A minibinder for a PadR family regulator, variant by variant

The starting design was an 89-residue helical minibinder that lay with its fourth helix across the target, a PadR family transcriptional regulator from the Terrabacteria group. All structures and outcomes described here came from computational predictions assessed at the interface, and none was measured.

Target sequence: MILKLLLTNDRYGYEIAKTIYQNSGGDYELKEATMYSSLKRLEKEGDITSYWGDETQGGRRKYYKITDKGKQTYLTNKENWEVAKRILEELL

Starting design: MTKFAKIRRYFRAPRAAFPQNARVFSALIRATDDAAAEIGEDRENLSDADFDRVQDRLYEALDREDTPDYRLILNIIFYTIGTLRRASR

In silico complex, binder last:
Amino acid sequence: MILKLLLTNDRYGYEIAKTIYQNSGGDYELKEATMYSSLKRLEKEGDITSYWGDETQGGRRKYYKITDKGKQTYLTNKENWEVAKRILEELL
Amino acid sequence: MTKFAKIRRYFRAPRAAFPQNARVFSALIRATDDAAAEIGEDRENLSDADFDRVQDRLYEALDREDTPDYRLILNIIFYTIGTLRRASR
Repeated sequence: MILKLLLTNDRYGYEIAKTIYQNSGGDYELKEATMYSSLKRLEKEGDITSYWGDETQGGRRKYYKITDKGKQTYLTNKENWEVAKRILEELL
Repeated sequence: MTKFAKIRRYFRAPRAAFPQNARVFSALIRATDDAAAEIGEDRENLSDADFDRVQDRLYEALDREDTPDYRLILNIIFYTIGTLRRASR
């Protein structure tokens, strides 16, 4: 989820949360705390980095950027998720 | 089958394919048991707030585990709750 969004663009937290909610079809809004916990873990593991953007009003936005390690993590996760999804779909 | 029984089934089924994550799947099943005890195992319907409460417990359980596949497990939780929430409507 988060890594996929960062493959194309660096993004700030609100943008990530909004896109995840939209992609779920509105079924579940990812809580801000859960999203930032996930971002913290990804950063600790070296999958993303963060930097502050410039702002004129309202403060600065913290942007997240995927690393080369994070790209490999995404590919592995995508492969594993396809396996998991097939298993779960058979339960329907 | 109750919603809680279905949730447990969704965490049991992938264990064979991902044996390195057996501990975390067991933790998710225990968190589901705890949520069921709190909300009521035999509840006919779960509200959106009930599903949110269950999902929060599952994310908390995941955060306490040391798993090599954190992202995969997060996706499984998200899919499971979303699927069952849609089936309730």

The middle of helix 4 rested on a largely hydrophobic surface that included target M1, W81, A84 and L88. Its beginning lay near target R41 and L42, while arginines at its far end met target D27. Helix 1 and the following loop covered the target from N80 to L91, and helix 3 reached target Y28, K31 and T34. Each variant was made from the best design so far, called the reference, and compared with it.

The first variant combined D56T and I76M. Binder D56 had rested against target K31, and I76, in helix 4, against target W81, A84 and L88. Introducing the pair lowered the predicted affinity, and it was dropped. The variant could not be placed reliably on the target, so there were no new contacts to read. A longer, more flexible methionine may have fitted the hydrophobic patch poorly, or the lost charge near the lysine may have mattered.

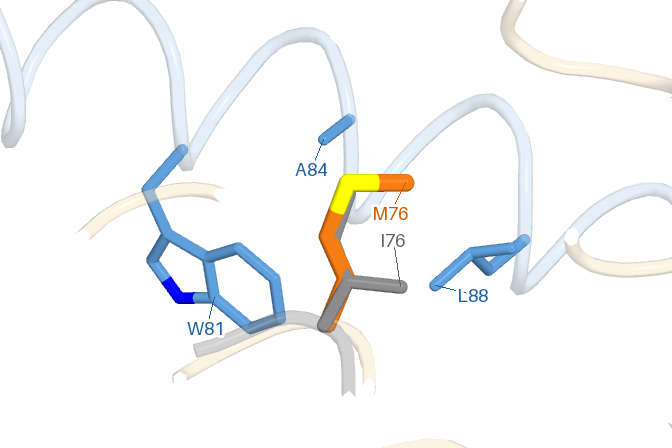
Binder mutation I76M beside target W81, A84 and L88, with the old side chain in gray, the new one in orange and target residues in blue. Each close-up shows one of several predicted models, with close polar atoms joined by dashes; some don't hold up in repeat predictions, and the text doesn't count them.

R85T and R86D altered the end of helix 4, where R85 had hydrogen-bonded to the backbone of target D27 and R86 had formed a salt bridge with its side chain. The change seemed to hurt predicted binding, and no dependable pose emerged. Replacing positive charges with a net negative one beside an aspartate plausibly turned attraction into repulsion.

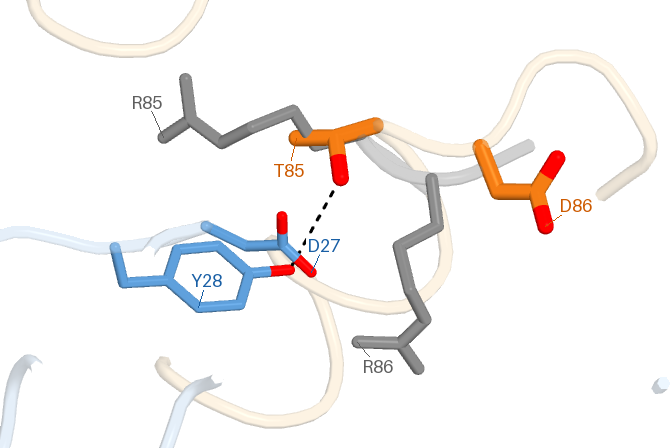
Binder mutations R85T and R86D near target D27 and Y28.

Q55M and Y70Q replaced residues that leaned on target Y28 and R41, respectively. The predicted outcome was a binder likely on par with the reference, which was retained. Both new side chains kept those partners, and binder Q70 added a hydrogen bond to target R41. Such a bond may bring little when both groups could otherwise bond to water.

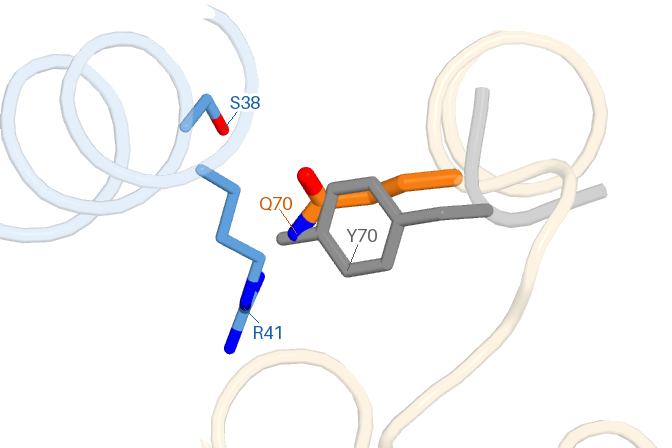
Binder mutation Y70Q near target S38 and R41.

N75Q lengthened a helix 4 amide that lay against target W81. Introducing it left the predicted affinity about the same, and the reference stood. Binder Q75 still met the tryptophan, although neighboring I76 lost touch with target L88. The site apparently had room for an extra methylene.

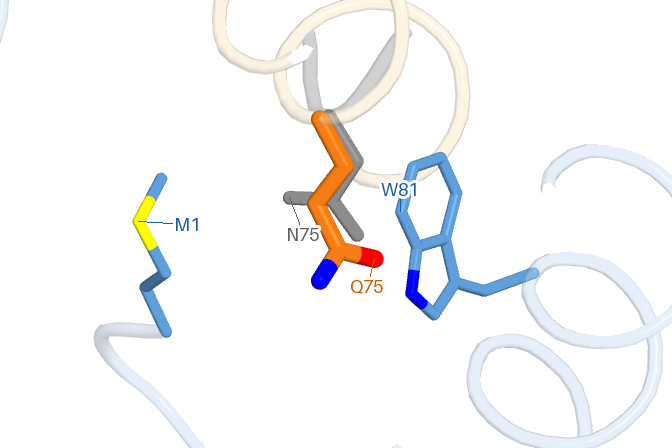
Binder mutation N75Q beside target M1 and W81.

A13F and N75W put large aromatic rings where the binder had touched target L91 from helix 1 and target W81 from helix 4. In the prediction, this change appeared harmful. No trustworthy arrangement of the complex resulted, so crowding by one or both rings was only a plausible explanation.

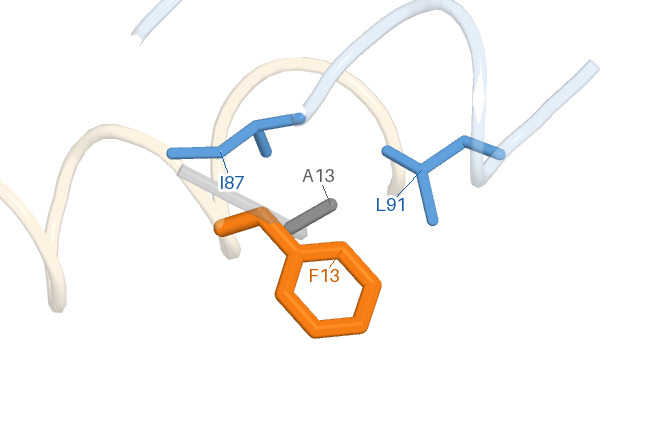
Binder mutation A13F near target I87 and L91.

F18N and R85Q changed a loop phenylalanine that covered target N80, V83 and A84, along with the arginine bonded to the backbone of target D27. The binder was predicted to be looser than the reference, and its placement was uncertain. A small polar asparagine would probably cover that patch poorly, but the loss of the arginine could also have contributed.

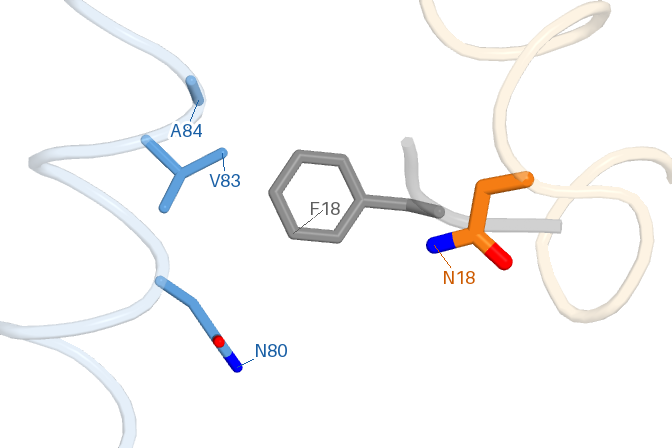
Binder mutation F18N near target N80, V83 and A84, with the variant laid onto the earlier design's pose.

D52L and Y70K changed a helix 3 residue with no lasting target contact and the tyrosine beside target R41. Introducing them roughly preserved the computed affinity, so the reference stayed. Neither new side chain engaged the target steadily. The binder shifted, losing contacts from its Y59, D63 and F78 to target T34, R41 and Y28, respectively. The contacts did not explain why these losses cost so little.

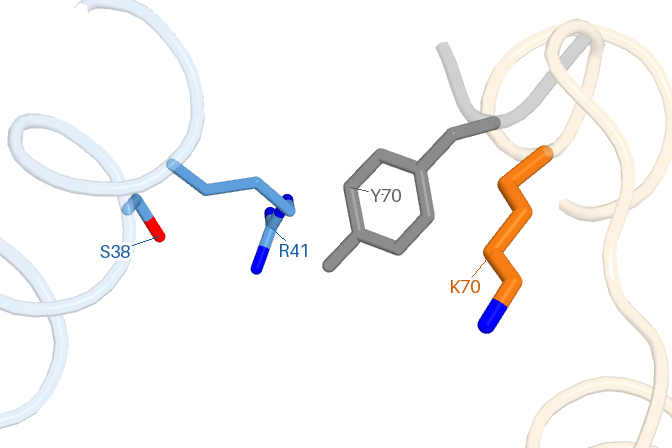
Binder mutation Y70K near target S38 and R41.

R71E reversed the charge of a residue near the start of helix 4 that had rested on target L42. The change seemed to help predicted binding greatly, and this variant became the reference. Binder E71 nestled against target M1, I2 and L3 and hydrogen-bonded to the backbone of the latter two. The backbone of binder T67 also gained a bond to target R41, while binder I76 parted from target L88.

Target I2 and L3 lay at the beginning of a helix. Backbone NH groups in a first helical turn lack their usual partners, and a carboxylate is well suited to accept their hydrogen bonds. The glutamate probably capped this helix in a way that arginine could not.

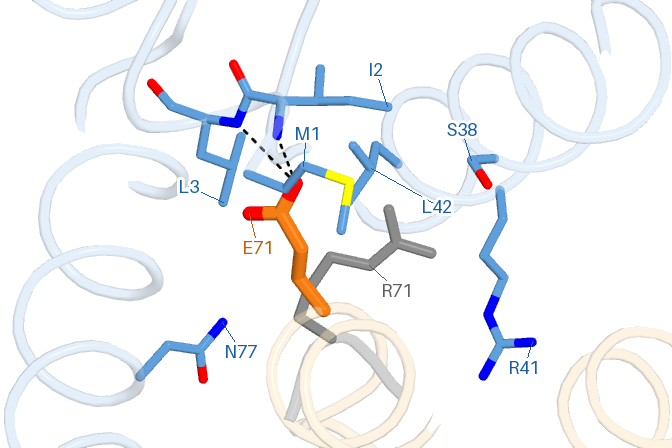
Binder mutation R71E among target M1, I2, L3, S38, R41, L42 and N77.

F18Y and Y79W enlarged two aromatic residues, the first on target N80, V83 and A84, the second on target W81 and L88. The modelled result was a binder likely looser than the new reference. Binder Y18 hydrogen-bonded to the backbone of target N80 and A84 but no longer covered V83, while binder W79 kept the same partners. Lost nonpolar packing or an awkward fit of the larger ring may have outweighed the new bonds.

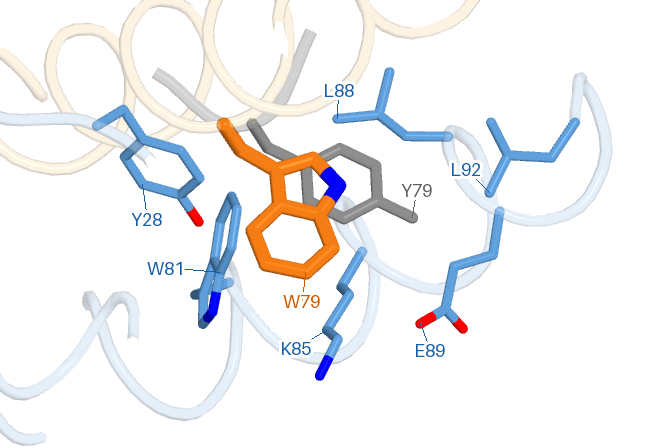
Binder mutation Y79W near target W81, K85, L88, E89 and L92.

F18L and Y79H placed smaller side chains on the same patches, around target V83 and target W81 and L88. Introducing them reduced the expected affinity. Binder L18 held only target N80, and H79 only target W81, although binder L72 gained target N77. Thinner hydrophobic coverage was the likely cause, with neither mutation singled out.

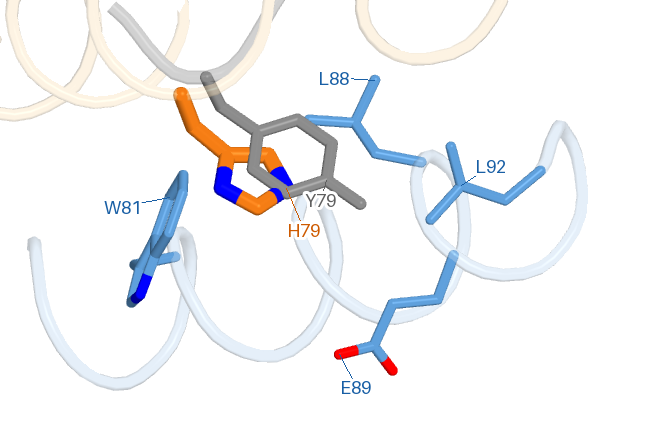
Binder mutation Y79H near target W81, L88, E89 and L92.

L72F enlarged a helix 4 residue lying on target N80 and W81. The change seemed to do little for predicted binding and was not kept. Binder F72 additionally reached target A84, and binder D66 formed salt bridges with target R41 and K44. However, hydrogen bonds from binder E65 and T67 to target R41, and from binder Y70 to target S38, disappeared. The gains and losses may have cancelled.

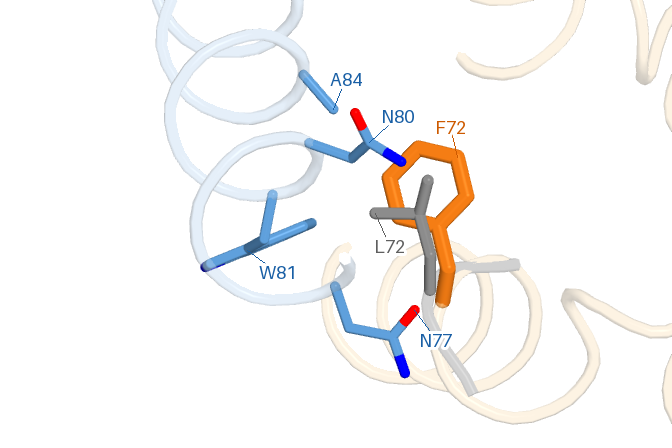
Binder mutation L72F beside target N77, N80, W81 and A84.

D69S and E71N neutralized a loop aspartate that grazed target N77 and the glutamate bonded to the backbone of target I2 and L3. The prediction pointed to a looser binder than the reference. Binder S69 had no stable contact, and N71 touched only target L3, without the hydrogen bonds. This fitted the capping explanation, since asparagine is shorter and uncharged, though D69S may have shared the cost.

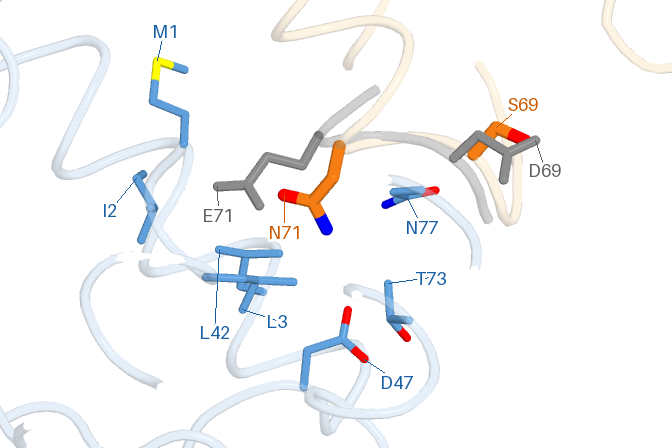
Binder mutations E71N and D69S with nearby target residues including M1, I2, L3, L42 and N77.

F18L and R89D replaced the ring over target N80, V83 and A84 and the terminal arginine that had paired with target D27. Introducing them weakened the predicted affinity. Binder L18 again reached only target N80, and D89 found no steady partner. New contacts from binder Y10 to target L92 and from binder Y79 to target E89 apparently could not offset the reduced coverage, the lost salt bridge or the hydrogen bonds lost at target S38 and R41.

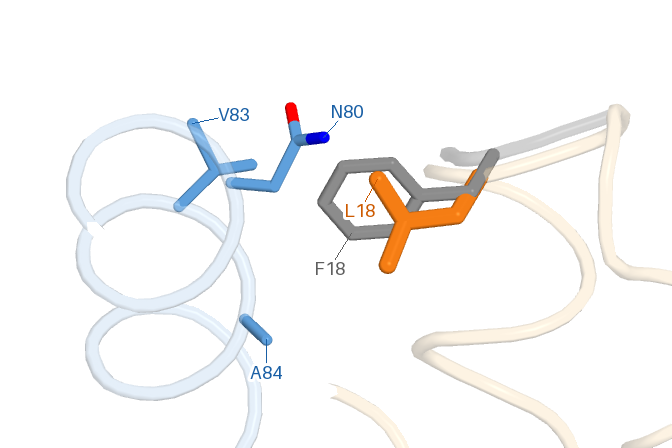
Binder mutation F18L beside target N80, V83 and A84.

Y10A and N75Q trimmed a helix 1 tyrosine lying on target L88 and L91 and lengthened the amide that now touched target M1 and W81. The change appeared to help in the prediction, and both mutations joined R71E in the reference. Binder A10 only brushed target L88, L91 and L92, while Q75 kept the same neighbors. Binder R9 gained a hydrogen bond to the backbone of target L91, L74 reached target T34, and E71 traded target M1 for L42, while some hydrogen bonds to target S38 and R41 were lost. Removing the ring may have let the binder settle differently. N75Q alone had been neutral, but in an earlier reference, so the credit remained with the pair.

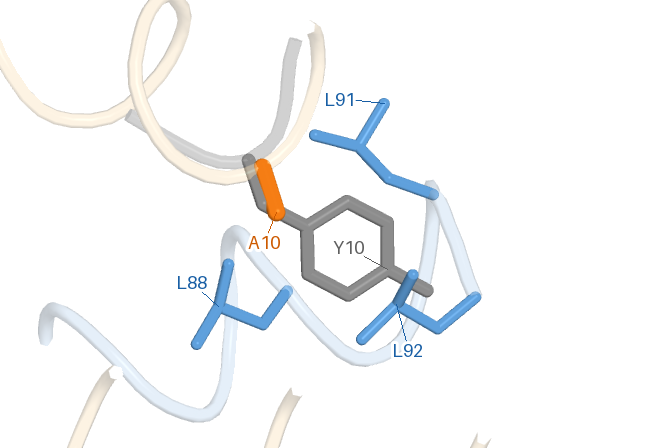
Binder mutation Y10A near target L88, L91 and L92.

D56Q and E65D changed an aspartate now salt-bridged to target K31 and a loop residue whose backbone bonded to target R41. The computed outcome was a binder likely level with the reference, and neither mutation was kept. Binder Q56 scarcely reached the lysine, while D65 preserved the backbone bond, which needed no particular side chain. Added contacts from binder E71 to target M1 and L3 may have compensated for the salt bridge.

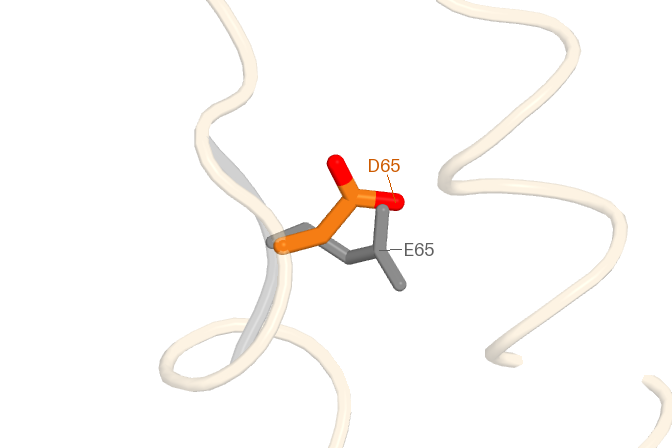
Binder mutation E65D, with no target residue close enough to be drawn.

Y59L and G82A replaced a helix 3 tyrosine, which hydrogen-bonded to target Y28 and leaned on T34, and a helix 4 glycine without a steady contact. Introducing them raised the predicted affinity, and both were carried into the reference. Binder L59 only skimmed target T34, while A82 now rested against target D27. Alanine favors a helix more than glycine does and may also have filled a small gap, but the effects of the two mutations were not separated.

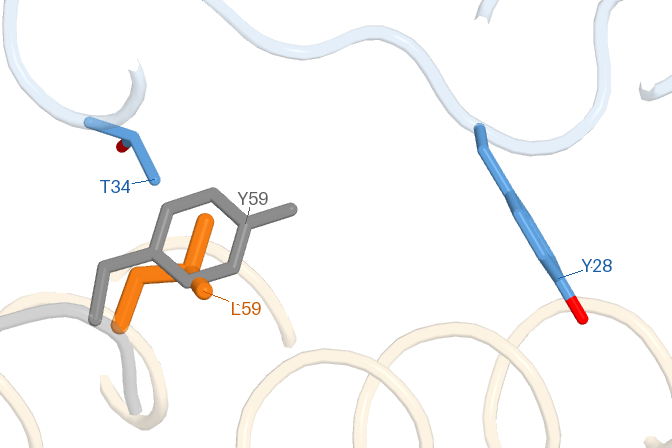
Binder mutation Y59L near target Y28 and T34.

A13Y and F78M changed an alanine in light contact with target I87 and L91 and a helix 4 ring seated on target M1, Y28 and L30. The change seemed to impair modelled binding. Binder Y13 pressed on target L91, and M78 kept target Y28 and L30 but lost M1. Although binder P14, L59 and A82 gained contacts, the missing ring or the added bulk in helix 1 apparently mattered more.

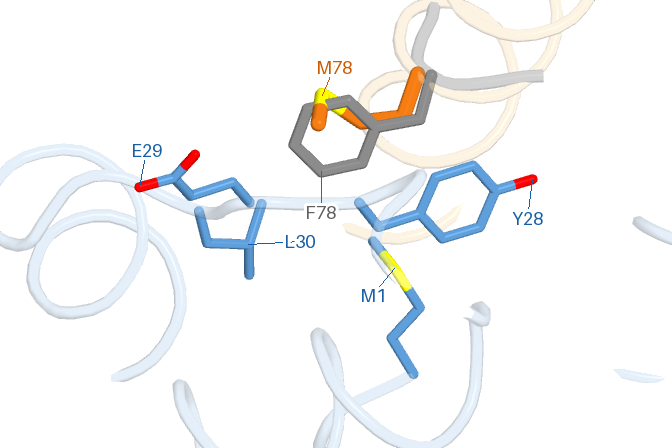
Binder mutation F78M beside target M1, Y28, E29 and L30.

A17R and T83K put long basic side chains where the binder had grazed target V83 and I87 and touched target L92, respectively. The binder was predicted to hold about as tightly as the reference, which stayed in place. Binder R17 lay more fully on target V83 and I87, and K83 still met target L92. Their hydrocarbon stems may have supplied the contact while their charged tips remained in water.

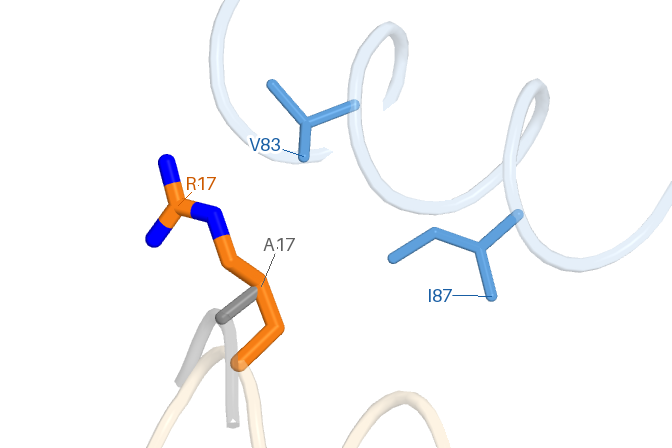
Binder mutation A17R near target V83 and I87.

Y79I replaced a helix 4 tyrosine that by now spanned target W81, K85, L88 and L92. Introducing it lowered the predicted affinity. Binder I79 reached only target W81, and binder I76 lost its own contact with that tryptophan. As a lone mutation, it suggested that a short branched side chain could not cover this surface as tyrosine did.

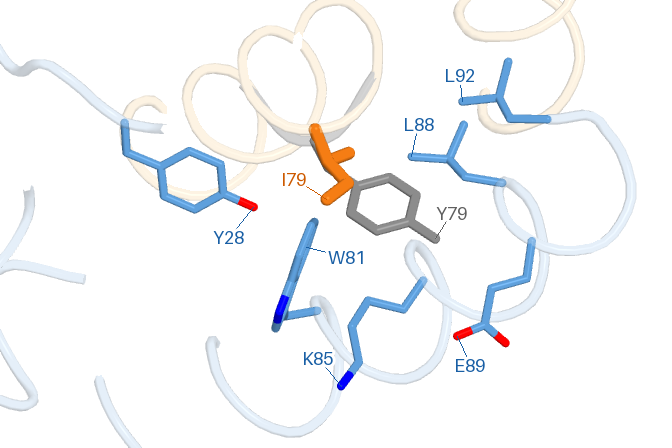
Binder mutation Y79I near target W81, K85, L88, E89 and L92.

The best design overall carried Y10A, Y59L, R71E, N75Q and G82A. It was predicted to bind far better than the start, and its interface was modelled with confidence.

Final design: MTKFAKIRRAFRAPRAAFPQNARVFSALIRATDDAAAEIGEDRENLSDADFDRVQDRLLEALDREDTPDYELILQIIFYTIATLRRASR

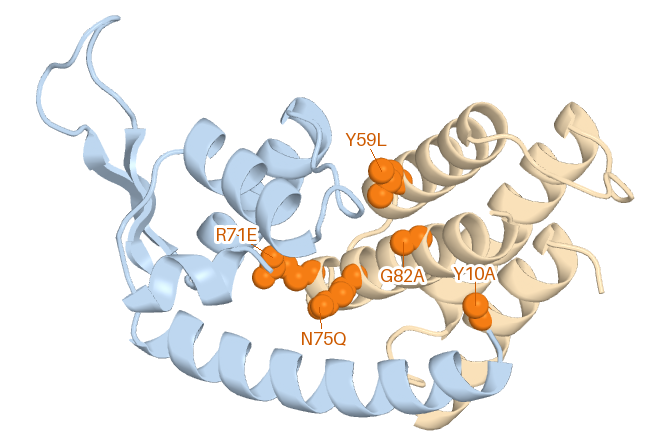
The whole final complex, with the target in pale blue, the binder in pale orange and side chains that differ from the start as orange spheres.

Taken together, the predictions favored an interface carried by binder helix 4. The clearest preference was for glutamate at binder position 71, facing the backbone of target I2 and L3, followed by tyrosine at binder position 79, spanning target W81 to L92. Paired mutations also supported keeping binder F18 over target V83 and A84, binder I76 beside target W81, binder F78 against target M1 and Y28, and arginines near target D27. Alanine at binder position 10 with glutamine at 75 was favored, as was leucine at 59 with alanine at 82, while positions 17, 52, 55, 65, 70, 72 and 83 tolerated the substitutions tried. The predictions argued against removing the carboxylate at binder position 71, placing acids near target D27, resizing the aromatic side chains at binder positions 18, 78 and 79, or adding bulky rings at 13 and 75.